Substitutions in a minibinder against Steinernema dynein light chain

The starting design is a helical minibinder of 92 residues, modelled against dynein light chain from Steinernema. The structures and outcomes described here all come from computation, and none has been measured at the bench.

Target sequence: MADAHMSIVKSTLTPTQKSFAIQCASESLEMYANNKSQLYKRIAREFNDKFGSGWQCCSDSDVECDEAICLKMDSTNIVIFKRKK

Starting design: SSDEELKEYLEEIYKKLSKEELEKLIEKYAKLFLKEYKKKGKITKKVLKYFKYFKYGFYIFLAKYGEDEDYKERLKIYYKYLKFFRKIIRKN

Predicted starting complex, target first:
């Protein structure tokens, strides 16, 4: 049986942003499980639509930013963060 | 949308619950989903309602407790339910 995994590795986001990040990541993963480019694009678009411009999404947990959440869903790392100017 | 309104309504209720109360509701709606689906043999409006109540409860639980190692096993169980329910809904 495959080991299911879902957790928040770390977060500096507000409770509202955290809740939306979880919902958005879960729904996007359902849509694009085998297309990570589209997965990250959708998450970033949804975050930008909801919270304003400047948000990006990738798999790299080593990003340096003040506003970020790192989620792990099964074997997929999902990092949502706001770019520094 | 009506789904976004439901989400906001449930979040307001769920965030005020204790951990134990929220766990009971998440598990209640998971059981109600399975009972109704087993009874009707198809995806009804009630099945979809119970799925949404379960799903948003799980999202709030994950937001509140998802960084806490004490709940890691409980989170795995709820996530397995979520994936299973989505599979049922997609195939019907």
């Amino acid at each position: 049986m495959a080991d299911a995994h879902m957790s928040i590795v770390k977060s500096t986001l507000t409770p509202t942003q955290k809740s939306f990040a979880i919902q958005c990541a879960s729904e996007s993963l359902e849509m694009y499980a085998n297309n990570k480019s589209q997965l990250y694009k959708r998450i970033a678009r949804e975050f930008n639509d909801k919270f304003g411009s400047g948000w990006q999404c990738c798999s790299d947990s080593d990003v340096e930013c003040d506003e970020a959440i790192c989620l792990k869903m099964d074997s997929t790392n999902i990092v949502i963060f706001k770019r520094k100017k | 949308s009506s789904d976004e309104e439901l989400k906001e309504y449930l979040e307001e209720i769920y965030k005020k619950l204790s951990k134990e109360e929220l766990e009971k509701l998440i598990e209640k709606y998971a059981k109600l989903f399975l009972k109704e689906y087993k009874k009707k043999g198809k995806i009804t409006k009630k099945v979809l309602k119970y799925f949404k109540y379960f799903k948003y409860g799980f999202y709030i639980f994950l937001a509140k407790y998802g960084e806490d190692e004490d709940y890691k096993e409980r989170l795995k169980i709820y996530y397995k339910y979520l994936k299973f329910f989505r599979k049922i809904i997609r195939k019907n």

The binder lies against a target helix and the strand beside it. From binder helix 3, Y59 packs on target I22, Q23 and S26, while F58 and L62 cover target M6. From helix 4, Y79 rests on target H5, M6 and D74. Helix 1 reaches target S19 and Q23, and the backbone of binder G66 hydrogen bonds to that of target I8. Salt bridges join binder E4, K55, E67, K76, K83 and R86 to target K50, E27, K18, D3, D74 and E30, respectively.

Every substitution is in the binder. Each round builds on the best design so far, the incumbent, and is compared with it.

Round 1 is A63S+Y79R. A63 grazes target I8, K18, S19 and I22, and Y79 packs on target H5, M6 and D74, hydrogen bonding to the last. The variant scores far below the starting design and has no reliable pose. Losing the aromatic ring or crowding position 63 could each be responsible.

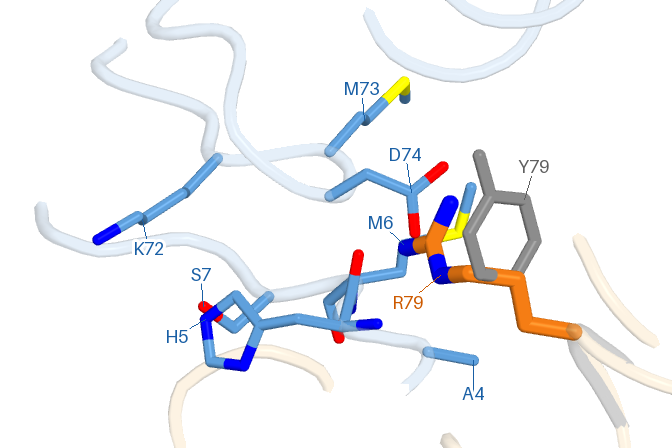
Y79R overlaid on the earlier design's pose near target H5, M6 and D74, with the old side chain gray, the new one orange and target residues blue. Dashes in these pictures mark polar contacts in a single prediction; the text follows the consensus of the predictions, so the two can differ.

Round 2 combines L22I+Y79R. Binder L22 has no lasting contact with the target, and Y79 sits as before. The pair is predicted to be damaging, again without a dependable pose. Suspicion falls on the shared arginine, which may replace a flat packing surface poorly, though neither round tests it alone.

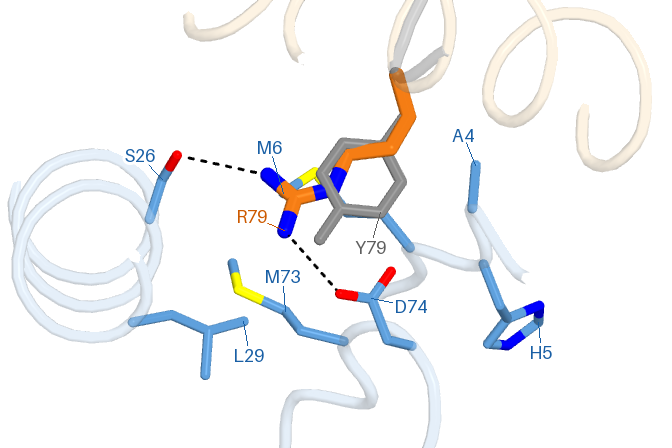
Y79R with target A4, H5, M6, M73 and D74.

Round 3 makes K7M+A63G. K7 lies against target Q23, and A63 skims the target surface around K18 and S19. This design scores far above the start and becomes the incumbent. M7 packs on target S19 as well as Q23, while G63 lightly touches target P15, K18, S19 and I22. Binder Y59 gains hydrogen bonds to target S19 and E27, and binder E67 gains one to the target S11 backbone, although the G66 backbone bond and K76 salt bridge go. Removing a methyl group may let helix 3 settle differently, but methionine could contribute too.

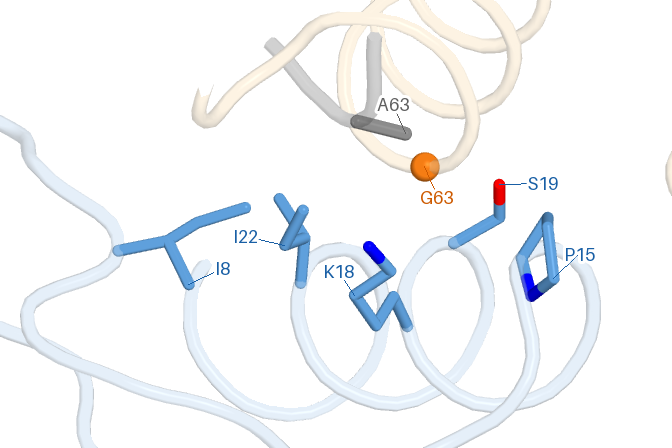
A63G with target I8, P15, K18, S19 and I22.

In round 4 the substitutions are L62I+K80L. L62 packs on target M6 and I22, and K80 only brushes target D3 and A4. The changes are predicted to be tolerated, with no clear gain, so the incumbent stays. I62 keeps the same partners and L80 packs on target M1 and A4. Added packing may be offset by binder Y59 losing its hydrogen bond to target E27.

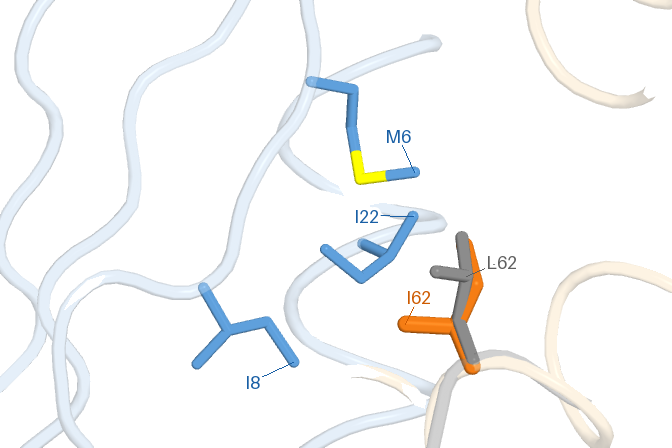
L62I with target M6, I8 and I22.

Round 5 tests Y79H+K83R. Y79 covers target A4, H5 and M6 and hydrogen bonds to target D74, while K83 touches A4 and forms a salt bridge with D74. The prediction is strongly damaging, and no trustworthy pose emerges. Arginine preserves the positive charge, so the smaller, more polar ring at 79 is the likelier cause.

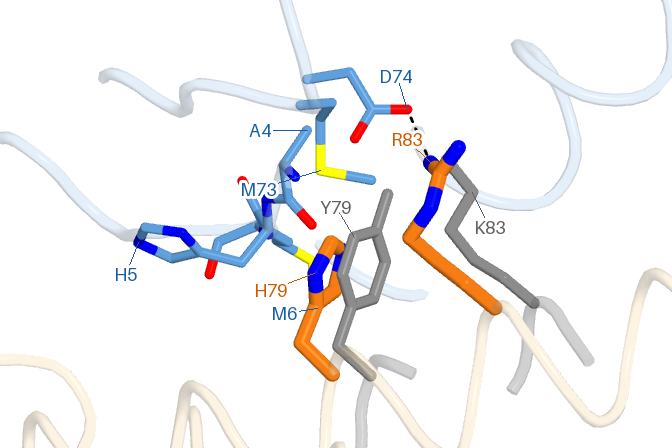
Y79H+K83R with target A4, H5, M6, M73 and D74.

Round 6 pairs Y59T+L62I. Y59 lies across target I22, Q23 and S26 and hydrogen bonds to target S19, S26 and E27; L62 covers target M6 and I22. The result scores far below the incumbent. The pose shifts, with T59 reaching only target S19 and Q23 and I62 trading M6 for K18. Since L62I is tolerated in round 4, the probable problem is that threonine is too short to span the target helix.

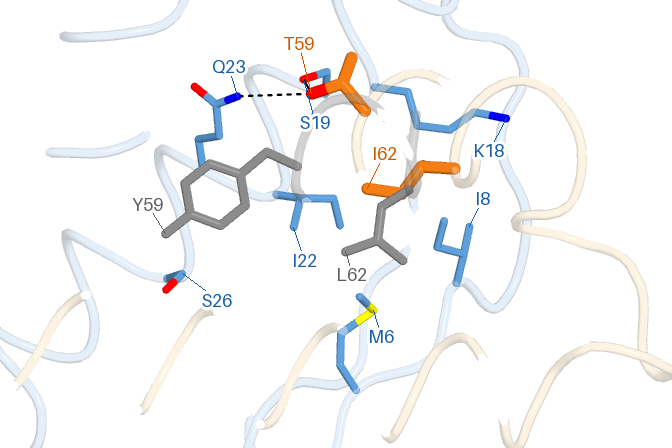
Y59T+L62I with target M6, K18, S19, I22, Q23 and S26.

Round 7 introduces D3N+M7H. Binder D3 just reaches target Q23, and M7 packs on target S19 and Q23. Together they are predicted to be highly damaging. N3 makes no stable contact, H7 exchanges the packing for a hydrogen bond to Q23, and binder Y59 loses its bond to target E27. A short, rigid ring may follow this surface less well than a long, flexible chain.

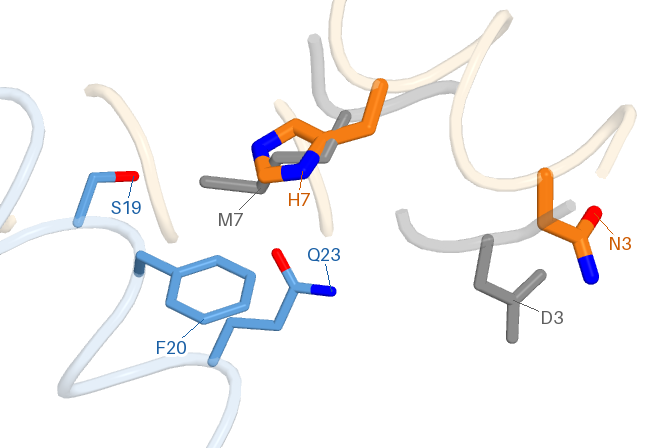
D3N+M7H with target S19, F20 and Q23.

Round 8 is F58Y+L62M. F58 now has only a glancing contact with target M6, and L62 packs on target M6 and I22. The variant scores above the incumbent and replaces it. Y58 lightly touches both of those residues, M62 adds target I8 to them, and binder Y79 gains packing on target M73 and D74. Flexible methionine plausibly fits further into the hydrophobic patch between the target's strand and helix, though the two substitutions are not separated here.

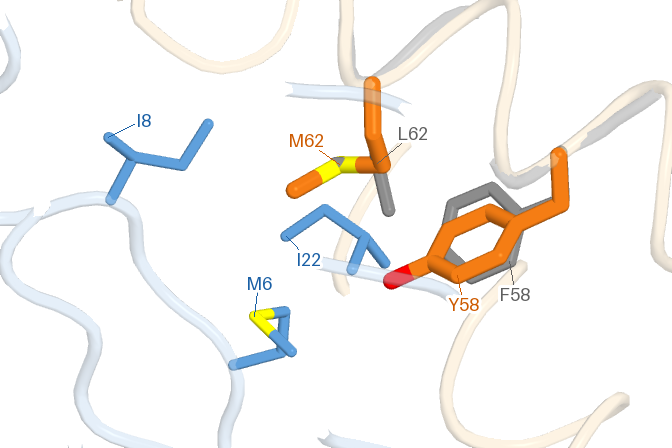
F58Y+L62M with target M6, I8 and I22.

Round 9 brings I60V+K76Y. Both old residues make marginal contacts, I60 with target S19 and K76 with target A4. The design scores about level with the incumbent and is not kept. V60 still grazes S19, and Y76 packs on A4 as binder K83 loses that contact. One partner for A4 seems simply to replace another.

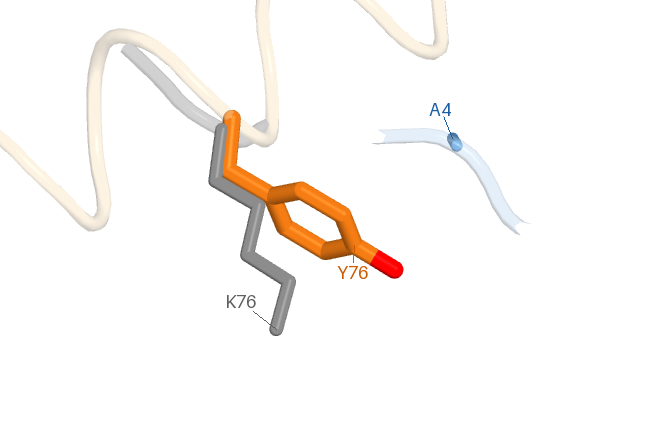
K76Y with target A4.

Round 10 combines Y59T+M62W. Y59 packs on target I22 and Q23 and hydrogen bonds along the same helix, while M62 covers target M6, I8 and I22. A large drop follows: the pair scores far below the incumbent, with no settled pose. Threonine is already suspect from round 6, and tryptophan may also be too bulky for the patch.

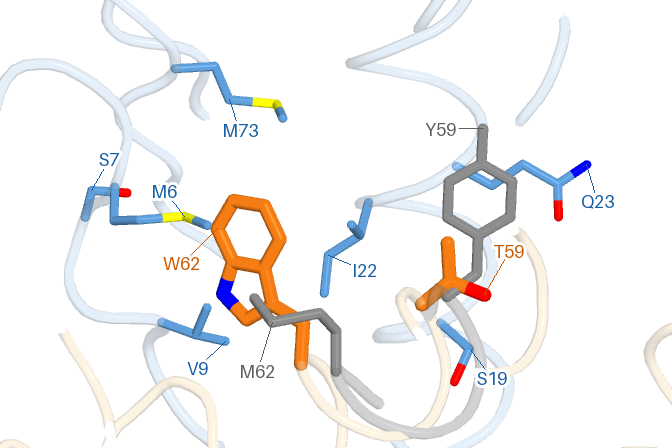
Y59T+M62W with target M6, S19, I22, Q23 and M73.

Round 11 makes G63S+R86F. G63 sits lightly against target P15, K18 and S19. R86 packs on target S26, E27 and E30 and hydrogen bonds to S26. The combination is predicted to be damaging. F86 keeps the packing without the hydrogen bond, S63 presses on K18 and S19, and binder Y59 loses its bonds to target S19 and S26. Even a small side chain at 63 may displace helix 3, although either substitution could carry the cost.

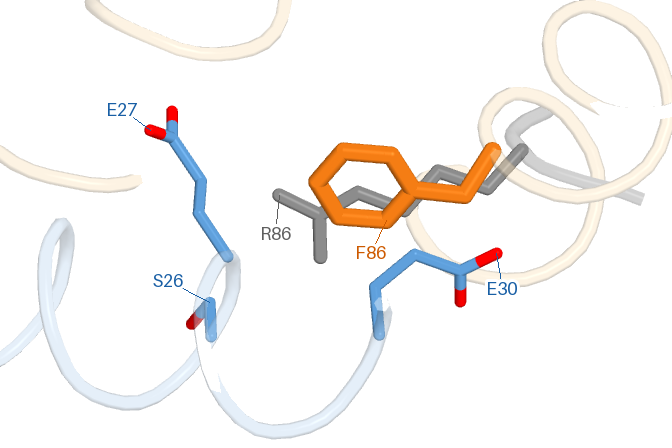
R86F with target S26, E27 and E30.

Round 12 tests Y79L+K83H. Y79 packs on target A4, H5, M6, M73 and D74, and both it and K83 make polar contacts with D74. This variant scores below the incumbent. L79 holds on to A4, H5 and M6, while H83 merely brushes A4. Neither engages D74, which suggests that hydrophobic packing alone does not satisfy this part of the target.

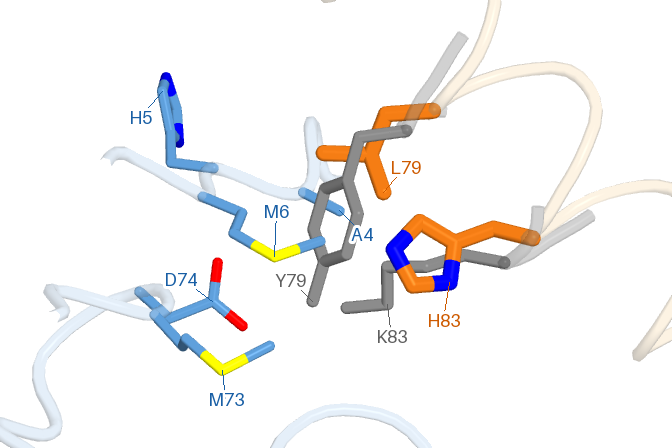
Y79L+K83H with target A4, H5, M6, M73 and D74.

In round 13 the pair is G63V+R86T. G63 skims target P15, K18 and S19, and R86 lies along target S26, E27 and E30. The changes are predicted to be severely damaging, leaving the pose undetermined. Branched valine probably lacks room against the target helix, and threonine may be too short to replace the arginine's packing.

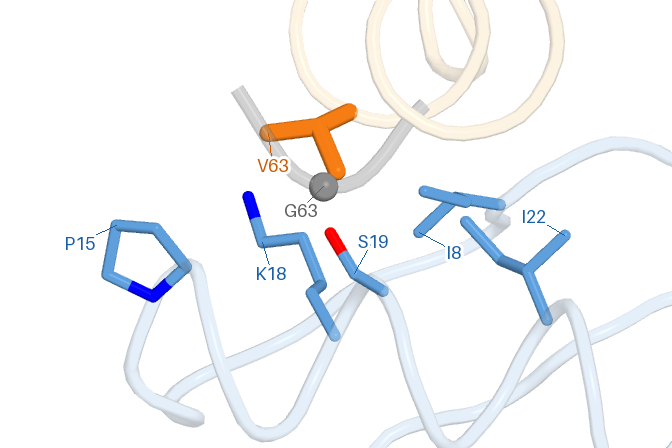
G63V with target I8, P15, K18, S19 and I22.

Round 14 is I60Q+L82A. I60 grazes target S19, and L82 grazes target S26. The design scores far below the incumbent. Q60 keeps the faint contact, A82 has none, and binder Y59 loses its hydrogen bonds to target S26 and E27. These contacts hardly explain so large a fall; the two hydrophobic residues may support the binder's own fold.

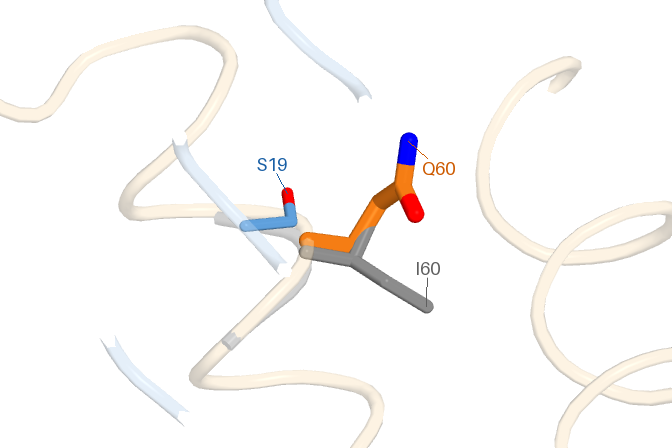
I60Q with target S19.

Round 15 introduces E11D+L82F. E11 makes slight contact with target T16, as L82 does with target S26. The pair is predicted to be tolerated, without displacing the incumbent. D11 falls out of contact, F82 packs on S26, and binder R86 gains a salt bridge to target E30. Binder K55 loses its salt bridge, and Y59 loses the same bonds as in round 14, so their loss alone is unlikely to explain that earlier fall.

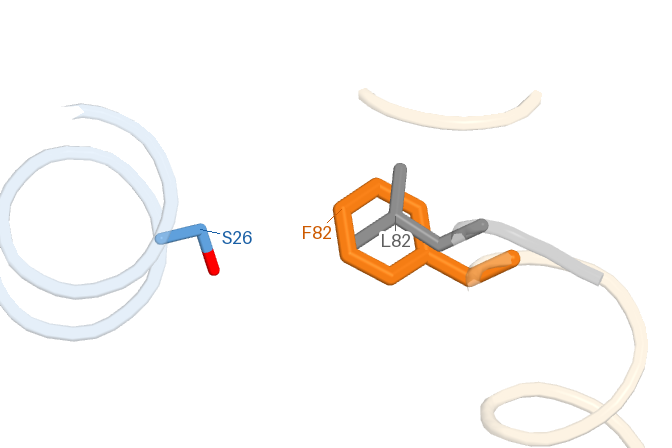
L82F with target S26.

Round 16 pairs M7R+R86F. In the incumbent, M7 only brushes target Q23, while R86 packs on target S26, E27 and E30 and hydrogen bonds to S26. This combination is predicted to be advantageous and becomes the new incumbent. R7 hydrogen bonds to target S19 and Q23 and packs on F20 and Q23, despite the like charge of target K50 nearby. F86 preserves the arginine's packing, and salt bridges form from binder E4 to target K50 and binder K83 to target E30. Arginine at 7 appears to supply both reach and hydrogen bond donors. The presence of F86 here also points to G63S as the likelier liability in round 11.

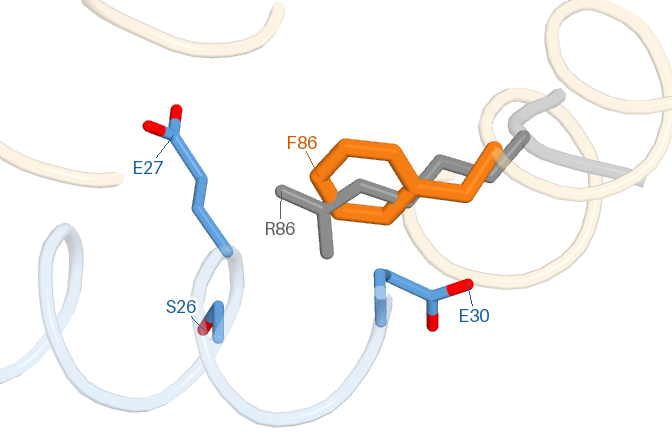
R86F with target S26, E27 and E30.

Round 17 makes D3E+Y58F. Binder D3 has no consistent target contact, and Y58 lightly touches target M6 and I22. The variant scores much the same as the incumbent, which stays. E3 is also out of contact, and F58 packs on M6. The hydroxyl at 58 seems dispensable, hinting that M62 matters more in the round 8 gain.

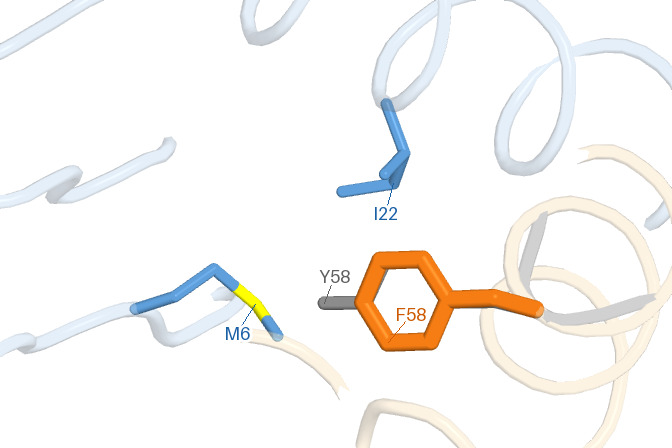
Y58F with target M6 and I22.

Round 18 tests Y59G+G63L. Y59 packs on target I22, Q23 and E27 and hydrogen bonds to S19 and E27, while G63 lies close to target P15, K18 and S19. The outcome is predicted to be very damaging, with no credible pose. The pair removes a broad contact and adds bulk where there seems to be little space, and either could suffice.

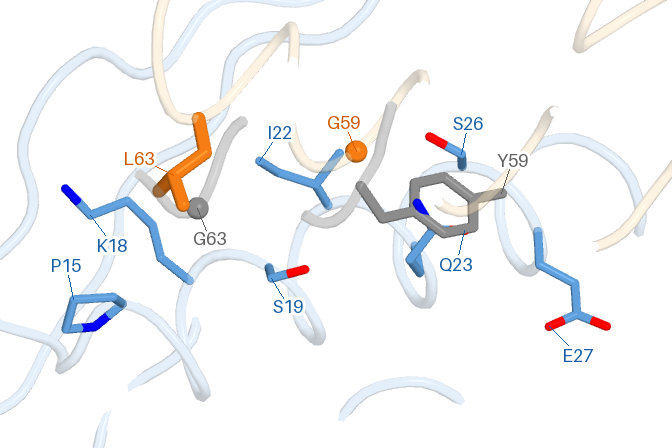
Y59G+G63L with target P15, K18, S19, I22, Q23 and E27.

Round 19 is Y56W+F86Y. Y56 grazes target Q23, and F86 packs on target S26, E27 and E30. The design scores below the incumbent. W56 packs on Q23, but binder R7 loses its own packing there and its bond to target S19. Y86 retains only E30, and the salt bridge from binder E4 disappears. Tryptophan may crowd R7, or the added hydroxyl may shift the ring at 86.

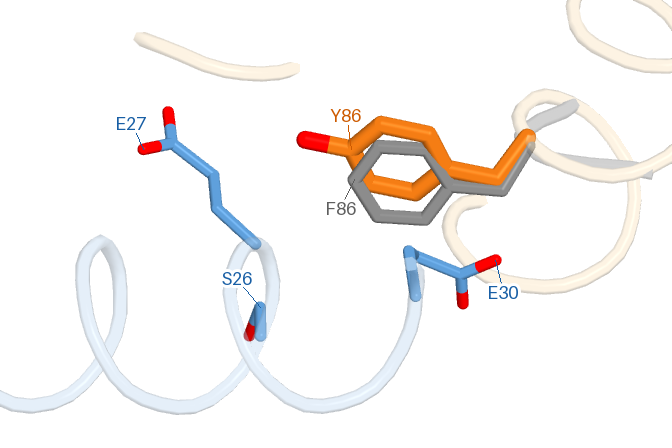
F86Y with target S26, E27 and E30.

The best design is therefore the one from round 16, carrying K7R+F58Y+L62M+A63G+R86F relative to the start. It scores far above the starting design, and its interface is predicted with confidence.

Final design: SSDEELREYLEEIYKKLSKEELEKLIEKYAKLFLKEYKKKGKITKKVLKYFKYFKYGYYIFMGKYGEDEDYKERLKIYYKYLKFFFKIIRKN

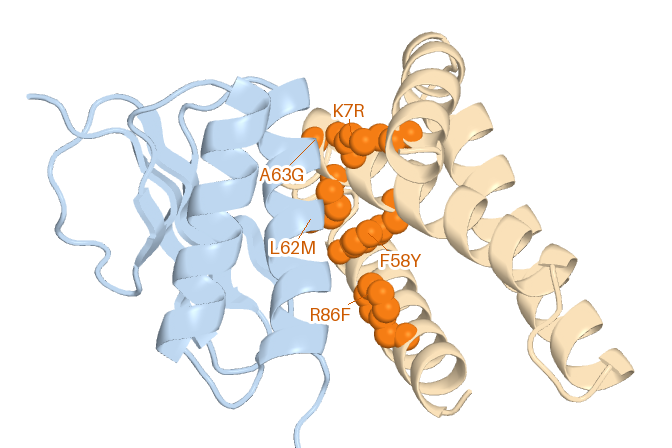
The whole final complex, with the target pale blue, the binder pale orange and side chains that differ from the start as orange spheres.

Because the substitutions come in pairs, the preferences at individual positions remain inferences. The predictions favor tyrosine at binder position 59, lying across target I22 and Q23 and hydrogen bonding to E27, and another at 79, covering target A4, H5, M6 and M73 and bonding to D74. Between them, the hydrophobic patch of target M6, I8 and I22 suits a medium-sized nonpolar side chain at 62, with methionine in the best design. Glycine is favored at 63, where the binder passes close to target K18 and S19.

Around this center, the predictions favor a long, flexible residue at 7, especially arginine reaching target S19, F20 and Q23. Phenylalanine at 86 can cover target S26, E27 and E30, and either phenylalanine or tyrosine serves at 58. Complementary charges complete the modelled interface: binder K55, K83 and R90 meet the acidic target residues E27, E30 and D74, while binder E4 and E67 meet target K50 and K18. The predictions argue against replacing either key tyrosine, adding a side chain at 63, or putting histidine at 7 or tryptophan at 62. They also discourage giving up the hydrophobic residues at 60 and 82 together, however little those appear to touch the target.